User: A methionine in a loop near the end of the target, a cold shock domain-containing protein from Pedobacter, lies against several side chains of this nanobody.

The target sequence: MRTGIILSYNRAARYGFVKDINGQKIRFYNEDPLTFFQRLDVVRFRIAFIGSCLRAVNVIHVIDKHGKTISMRTMIN

The starting nanobody: QVQLQESGGGLVQAGGSLRLSCAASGSISSLNPMGWYRQAPGKQREFVAISFGKITEYAGSVKGRFTISRDNAKNTVYLQMNSLEPEDTAVYYCNVLKDLRFYWGQGTQVTVSA

How do they meet?

Reply: All structures and binding changes here are computed, not measured. Numbering runs sequentially along each chain, without an antibody scheme. That methionine, Met72, touches the nanobody's Pro33, Tyr37, Ile50 and Phe102. CDR2 covers the target's Ile5 and Ile21, while CDR3 reaches its Ile70.

User: Round one makes p.Phe52Leu and p.Gly53Ala in CDR2. Phe52 rests on the target's Thr3, Gly4, Ile5 and Ile21, and Gly53 grazes Ile21. Would the variant lose grip?

Reply: Yes, its predicted grip loosens sharply, and no reliable pose emerges. Leucine may cover the patch poorly, or alanine may strain the loop. The starting design remains the running best.

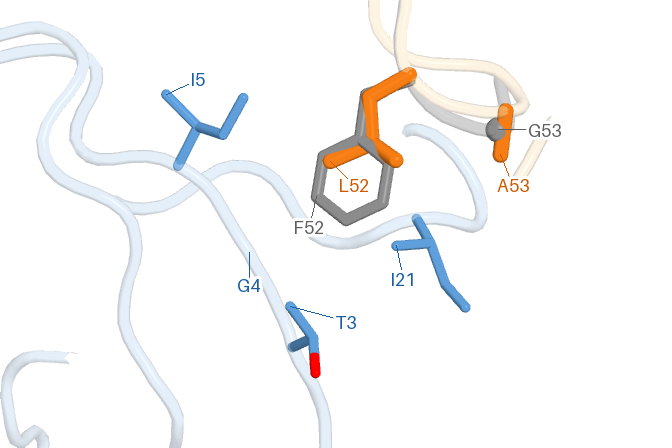
Changes p.Phe52Leu and p.Gly53Ala by target Thr3, Ile5 and Ile21, with old side chains gray, new ones orange and target residues blue. Dashes in these pictures mark polar contacts in a single prediction; the discussion ignores those that don't recur across predictions.

User: Round two makes p.Lys54Leu and p.Ile55Met in CDR2. Lys54 touches the target's Asn22 and hydrogen-bonds to Ile21, backbone to backbone. Ile55 contacts target Ile5, Lys19, Asp20 and Ile21. Characterise the outcome.

Reply: Predicted binding improves, making this the running best. Leu54 preserves both interactions, while Met55 keeps only Ile5 and Lys19. The nanobody's Ile50 now reaches target Ile5, and its Phe52 reaches Asp20, so flexible methionine may let neighbours settle closer, though either change could be responsible.

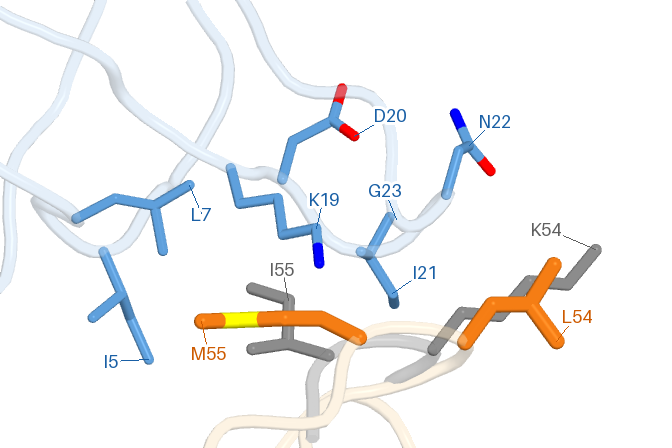
Changes p.Lys54Leu and p.Ile55Met by target Ile5, Lys19, Ile21 and Asn22.

User: Round three makes p.Leu100Glu and p.Arg101His in CDR3. Leu100 leans on the target's Ile70, and Arg101 sits near the like charge of its Lys65. Does this favour or disfavour binding?

Reply: It is predicted to do neither, so the running best stands. Glu100 forms a salt bridge with target Arg44 and touches Val62 and Ile70, while His101 has no lasting contact. The cost of shedding water from glutamate may offset the bridge.

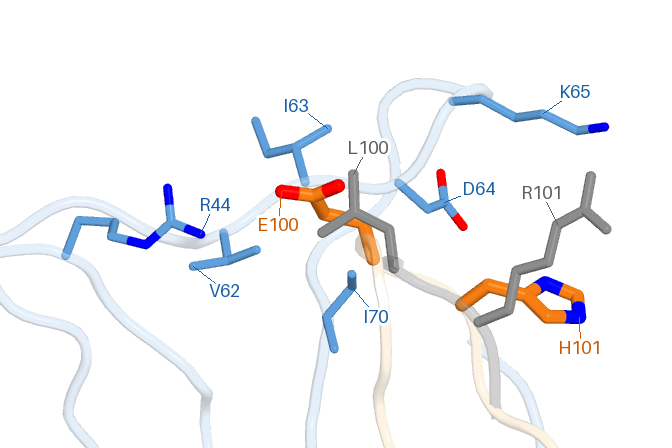
Changes p.Leu100Glu and p.Arg101His by target Arg44, Val62, Lys65 and Ile70.

User: Round four makes p.Leu100Val and p.Phe102Asp in CDR3. Both old residues touch the target's Ile70, and Phe102 also meets Ser71 and Met72. Does the variant gain or lose affinity?

Reply: It loses much of its predicted affinity, has no dependable pose and is set aside. Aspartate probably suits this greasy patch badly, although the shorter valine may contribute.

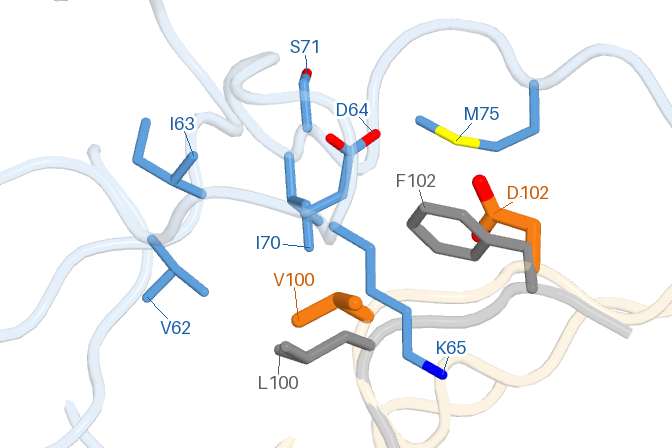
Changes p.Leu100Val and p.Phe102Asp overlaid by target Val62, Ile70 and Ser71.

User: Round five makes p.Ser30Asn in CDR1 and p.Leu100Tyr. Ser30 brushes the target's Ile21, and Leu100 contacts its Ile70. Is stronger binding predicted?

Reply: No, it appears comparable, and the running best holds. Asn30 still only brushes Ile21, while Tyr100 adds target Val62. Position 100 seems to tolerate quite different side chains that reach Ile70.

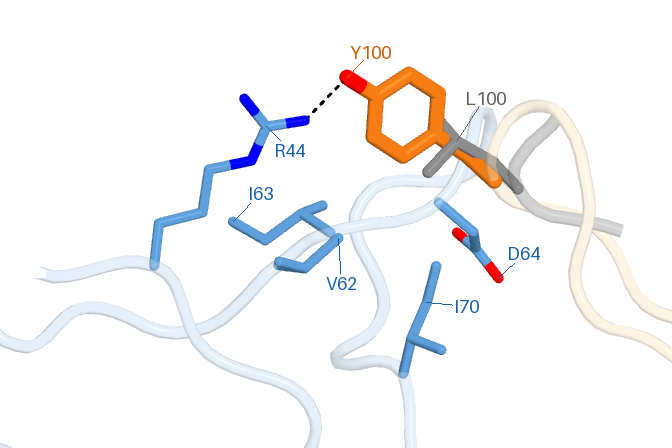
Change p.Leu100Tyr by target Val62 and Ile70.

User: Round six pairs p.Leu54Gly with p.Phe102Asp. Leu54 meets the target's Ile21 backbone and Asn22, and Phe102 its Ile70, Ser71 and Met72. Would the grip weaken?

Reply: Yes, the modelled grip loosens, so neither change is kept. The nanobody adopts another pose, with Gly54 making no stable contact and Asp102 forming salt bridges to target Arg27 and Arg55. These apparently fail to repay the loss of the original fit.

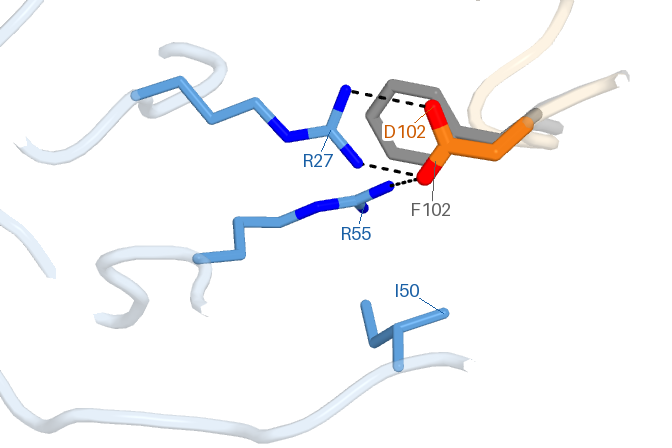
Change p.Phe102Asp overlaid by target Arg27, Ile50 and Arg55.

User: Round seven makes p.Ser30Arg and p.Leu31Gly in CDR1. Leu31 lies against the target's Ile21, which Ser30 only skims. What is the binding outcome?

Reply: Improved binding is predicted, and this becomes the running best. Arg30 now lies against Ile21 while Gly31 skims it. The nanobody's Pro33 gains target Ile5 and its Tyr37 gains Met75, though its Glu57 loses a salt bridge to Lys19. Arginine's long hydrocarbon stem may replace leucine while glycine lets the loop adjust.

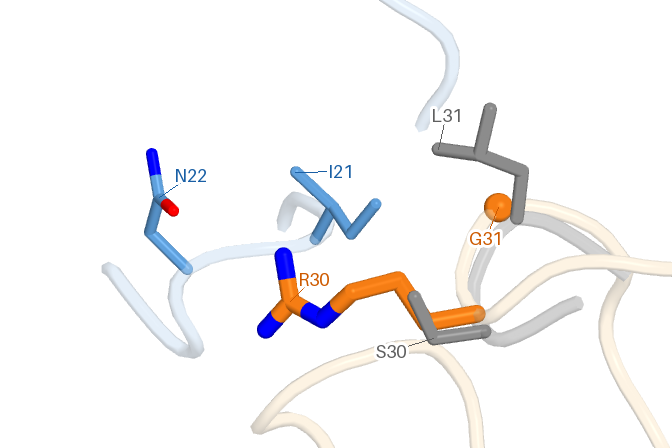
Changes p.Ser30Arg and p.Leu31Gly by target Ile21 and Asn22.

User: Round eight combines p.Phe52Leu, p.Met55Leu and p.Phe102Met. On the target, Phe52 covers Thr3, Ile5, Asp20 and Ile21; Met55 touches Ile5 and Lys19; and Phe102 meets Ile70, Met72 and Met75. Is binding favoured?

Reply: It is strongly disfavoured in the prediction, and the changes are dropped. Leu52 retains only Ile5 and Met102 only Met72, although Leu55 adds Asp20. Losing both aromatic rings plausibly leaves too much hydrophobic surface uncovered.

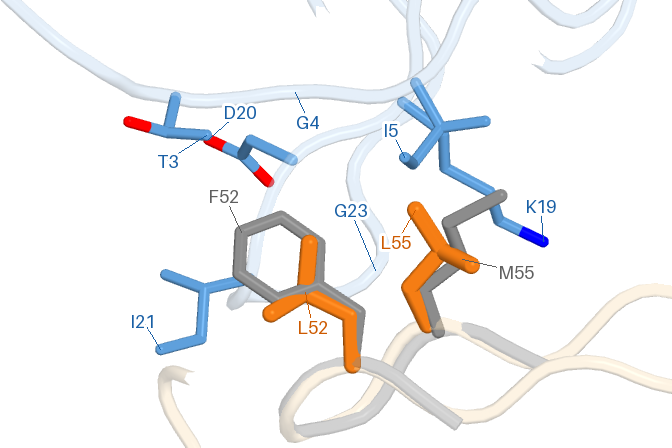
Changes p.Phe52Leu and p.Met55Leu by target Thr3, Ile5, Lys19 and Ile21.

User: Round nine combines p.Ile50Val, p.Phe52Tyr and p.Arg101Leu. In CDR2, Ile50 touches the target's Ile5 and Met72, and Phe52 its Thr3, Ile5, Asp20 and Ile21. Arg101 has no regular partner. Is affinity gained or lost?

Reply: It gains predicted affinity, and all three changes enter the running best. Tyr52 keeps the ring's contacts and adds a hydrogen bond to the target's Thr3 backbone. Val50 retains Met72, Leu101 stays free, and the nanobody's Glu57 regains target Lys19. The new hydroxyl is an appealing explanation, but its effect is not isolated.

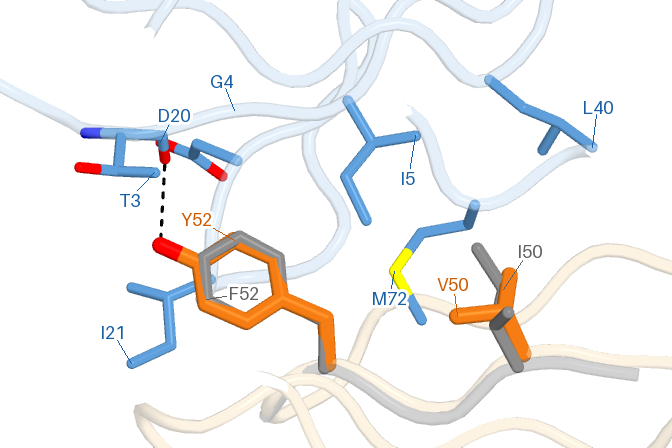
Changes p.Ile50Val and p.Phe52Tyr by target Thr3, Ile5, Ile21 and Met72.

User: Round ten makes p.Leu54Gly and p.Met55Val. Leu54 holds the target's Ile21 backbone and Asn22, and Met55 its Ile5 and Lys19. Should this bind more strongly?

Reply: No, it is predicted to bind far more weakly, with no convincing pose, and is discarded. Glycine may make the loop too mobile to hold its backbone hydrogen bond, and valine may lack reach.

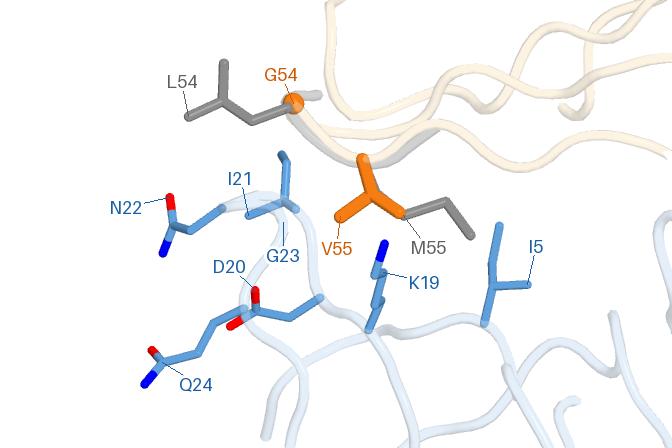
Changes p.Leu54Gly and p.Met55Val overlaid by target Ile5, Lys19, Ile21 and Asn22.

User: Round eleven combines p.Arg30Ile, p.Met55Lys and p.Phe102Val. Arg30 contacts the target's Ile21, Met55 its Ile5 and Lys19, and Phe102 its Ile70 and Met72. Would this lose grip?

Reply: Yes, the computed grip loosens greatly, and the running best stays. With no trustworthy pose, the reasons are tentative: Lys55 may repel target Lys19, and Val102 may be too small for the ring's place.

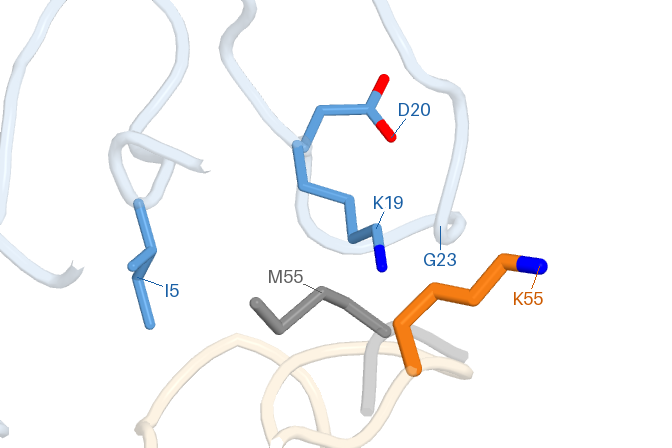
Change p.Met55Lys by target Ile5, Lys19 and Asp20.

User: Round twelve combines p.Arg30Lys, p.Asn95Asp and p.Phe102Thr. Arg30 rests on the target's Ile21. In CDR3, Asn95 grazes target Met72, and Phe102 spans Ile70 and Met72. How would you characterise the outcome?

Reply: Predicted binding is severely impaired, the pose is uncertain, and nothing carries forward. A new charge and a small polar residue near Met72 probably suit that nonpolar surface poorly, though Lys30 cannot be cleared.

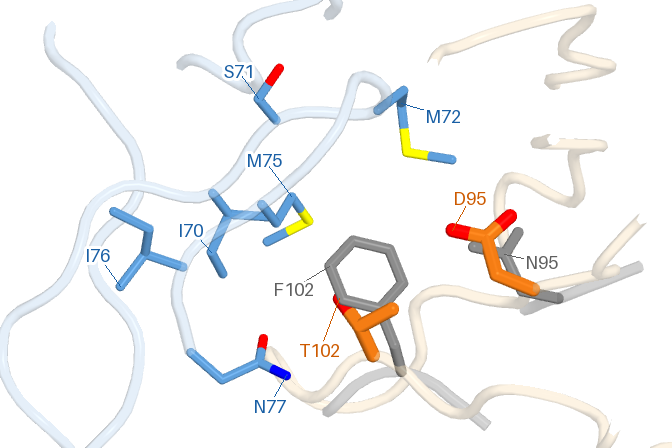
Changes p.Asn95Asp and p.Phe102Thr by target Ile70, Ser71 and Met72.

User: Round thirteen makes p.Tyr52Phe and p.Leu97Ala. Tyr52 bonds to the target's Thr3 backbone and covers Thr3, Ile5, Asp20 and Ile21. Leu97, in CDR3, touches target Val42 and Ile70. Does this favour binding?

Reply: It heavily disfavours predicted binding, leaving no credible pose and the running best unchanged. Earlier designs dock well with Phe52, which casts suspicion on shortening Leu97, although the missing hydroxyl may also matter.

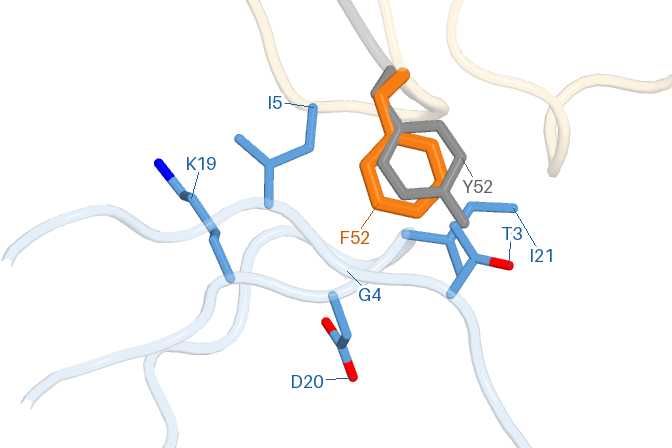
Change p.Tyr52Phe by target Thr3, Ile5, Asp20 and Ile21.

User: Round fourteen combines p.Tyr52Trp, p.Tyr58Ser and p.Leu97Lys. Tyr52 has its Thr3 bond and surrounding target contacts, Tyr58 in CDR2 bonds through its backbone to target Arg39, and Leu97 meets Val42 and Ile70. Does affinity rise or fall?

Reply: Predicted affinity falls steeply, so the variant is rejected. Trp52 spreads to target Val42 and Met72 but loses the Thr3 bond. Ser58 keeps its backbone bond, and Lys97 retains only Ile70. The nanobody's Met55 gains contacts, while its Arg30, Leu100 and Phe102 lose some. The bulkier ring or new charge may push other loops off the target.

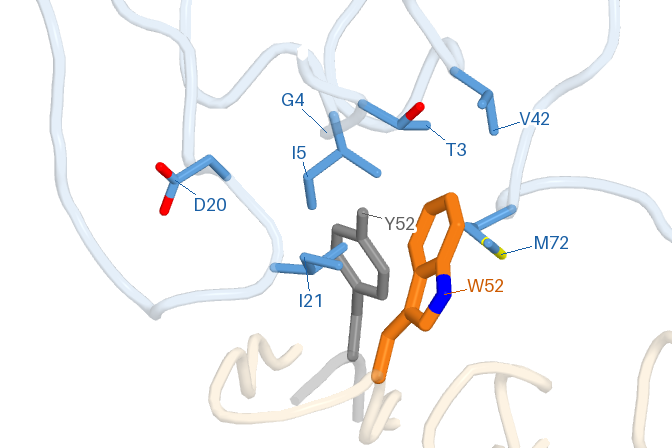
Change p.Tyr52Trp by target Thr3, Ile5, Ile21, Val42 and Met72.

User: Round fifteen makes p.Gly53Ala and p.Phe102Leu. Gly53 skims the target's Ile21, and Phe102 covers its Ile70 and Met72. Is tighter binding expected?

Reply: No, it appears far weaker in the model, and is not retained. Leu102 reaches only Ile70. Ala53 presses on Ile21, while the nanobody's Arg30 loses that contact and its Tyr52 stops packing against Thr3 and Ile21, despite a new bond to the Ile21 backbone. The added methyl may crowd its neighbours, compounding the lost ring.

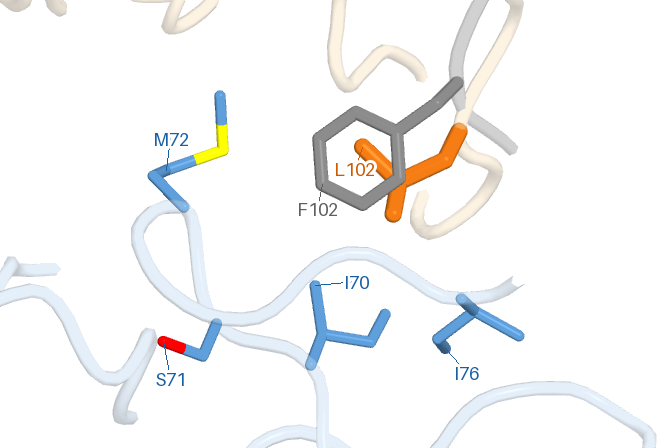
Change p.Phe102Leu by target Ile70, Ser71 and Met72.

User: Round sixteen makes p.Gly35Asn and p.Tyr52Asn. Gly35, in CDR1, grazes the target's Met72, and Tyr52 covers its Thr3, Ile5, Asp20 and Ile21. Would the grip loosen?

Reply: Yes, drastically in the prediction, and no clear pose remains. Asn35 may crowd Met72, and Asn52 probably cannot replace the ring's broad face. The running best stands.

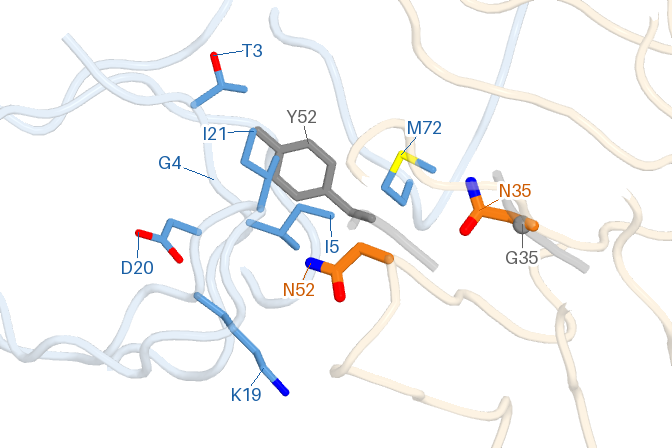
Changes p.Gly35Asn and p.Tyr52Asn by target Thr3, Ile5, Ile21 and Met72.

User: Which design is best overall?

Reply: The round nine design, carrying p.Ser30Arg, p.Leu31Gly, p.Ile50Val, p.Phe52Tyr, p.Lys54Leu, p.Ile55Met and p.Arg101Leu. It is predicted to bind far better than the start, with a confidently modelled interface.

Its sequence: QVQLQESGGGLVQAGGSLRLSCAASGSISRGNPMGWYRQAPGKQREFVAVSYGLMTEYAGSVKGRFTISRDNAKNTVYLQMNSLEPEDTAVYYCNVLKDLLFYWGQGTQVTVSA

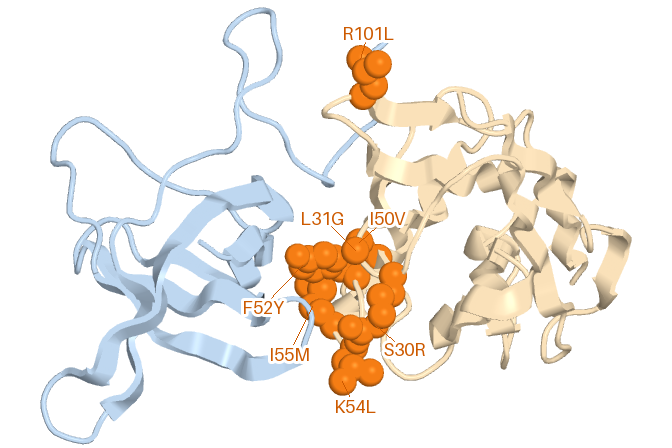
The final complex, with the target pale blue, the nanobody pale orange and side chains differing from the start as orange spheres.

User: What does this target want from a binder?

Reply: The predictions favour covering two hydrophobic patches, though grouped changes leave individual credit uncertain. Around the target's Ile5 and Ile21, they favour a nanobody with tyrosine at 52, glycine at 53, leucine at 54, methionine at 55, and arginine at 30 beside glycine at 31.

Around the target's Ile70 and Met72, they favour leucine at 97 and phenylalanine at 102, supported by the nanobody's Pro33, Val50 and Tyr37, which bonds to the Met72 backbone. The nanobody's Glu57 supplies negative charge for target Lys19 and Arg39, while positions 100 and 101 seem more permissive.

The predictions argue against losing the rings at 52 or 102, enlarging Gly53, trimming 54 to glycine, or putting charge against the hydrophobic patches. Extra contacts or salt bridges alone do not ensure better predicted binding.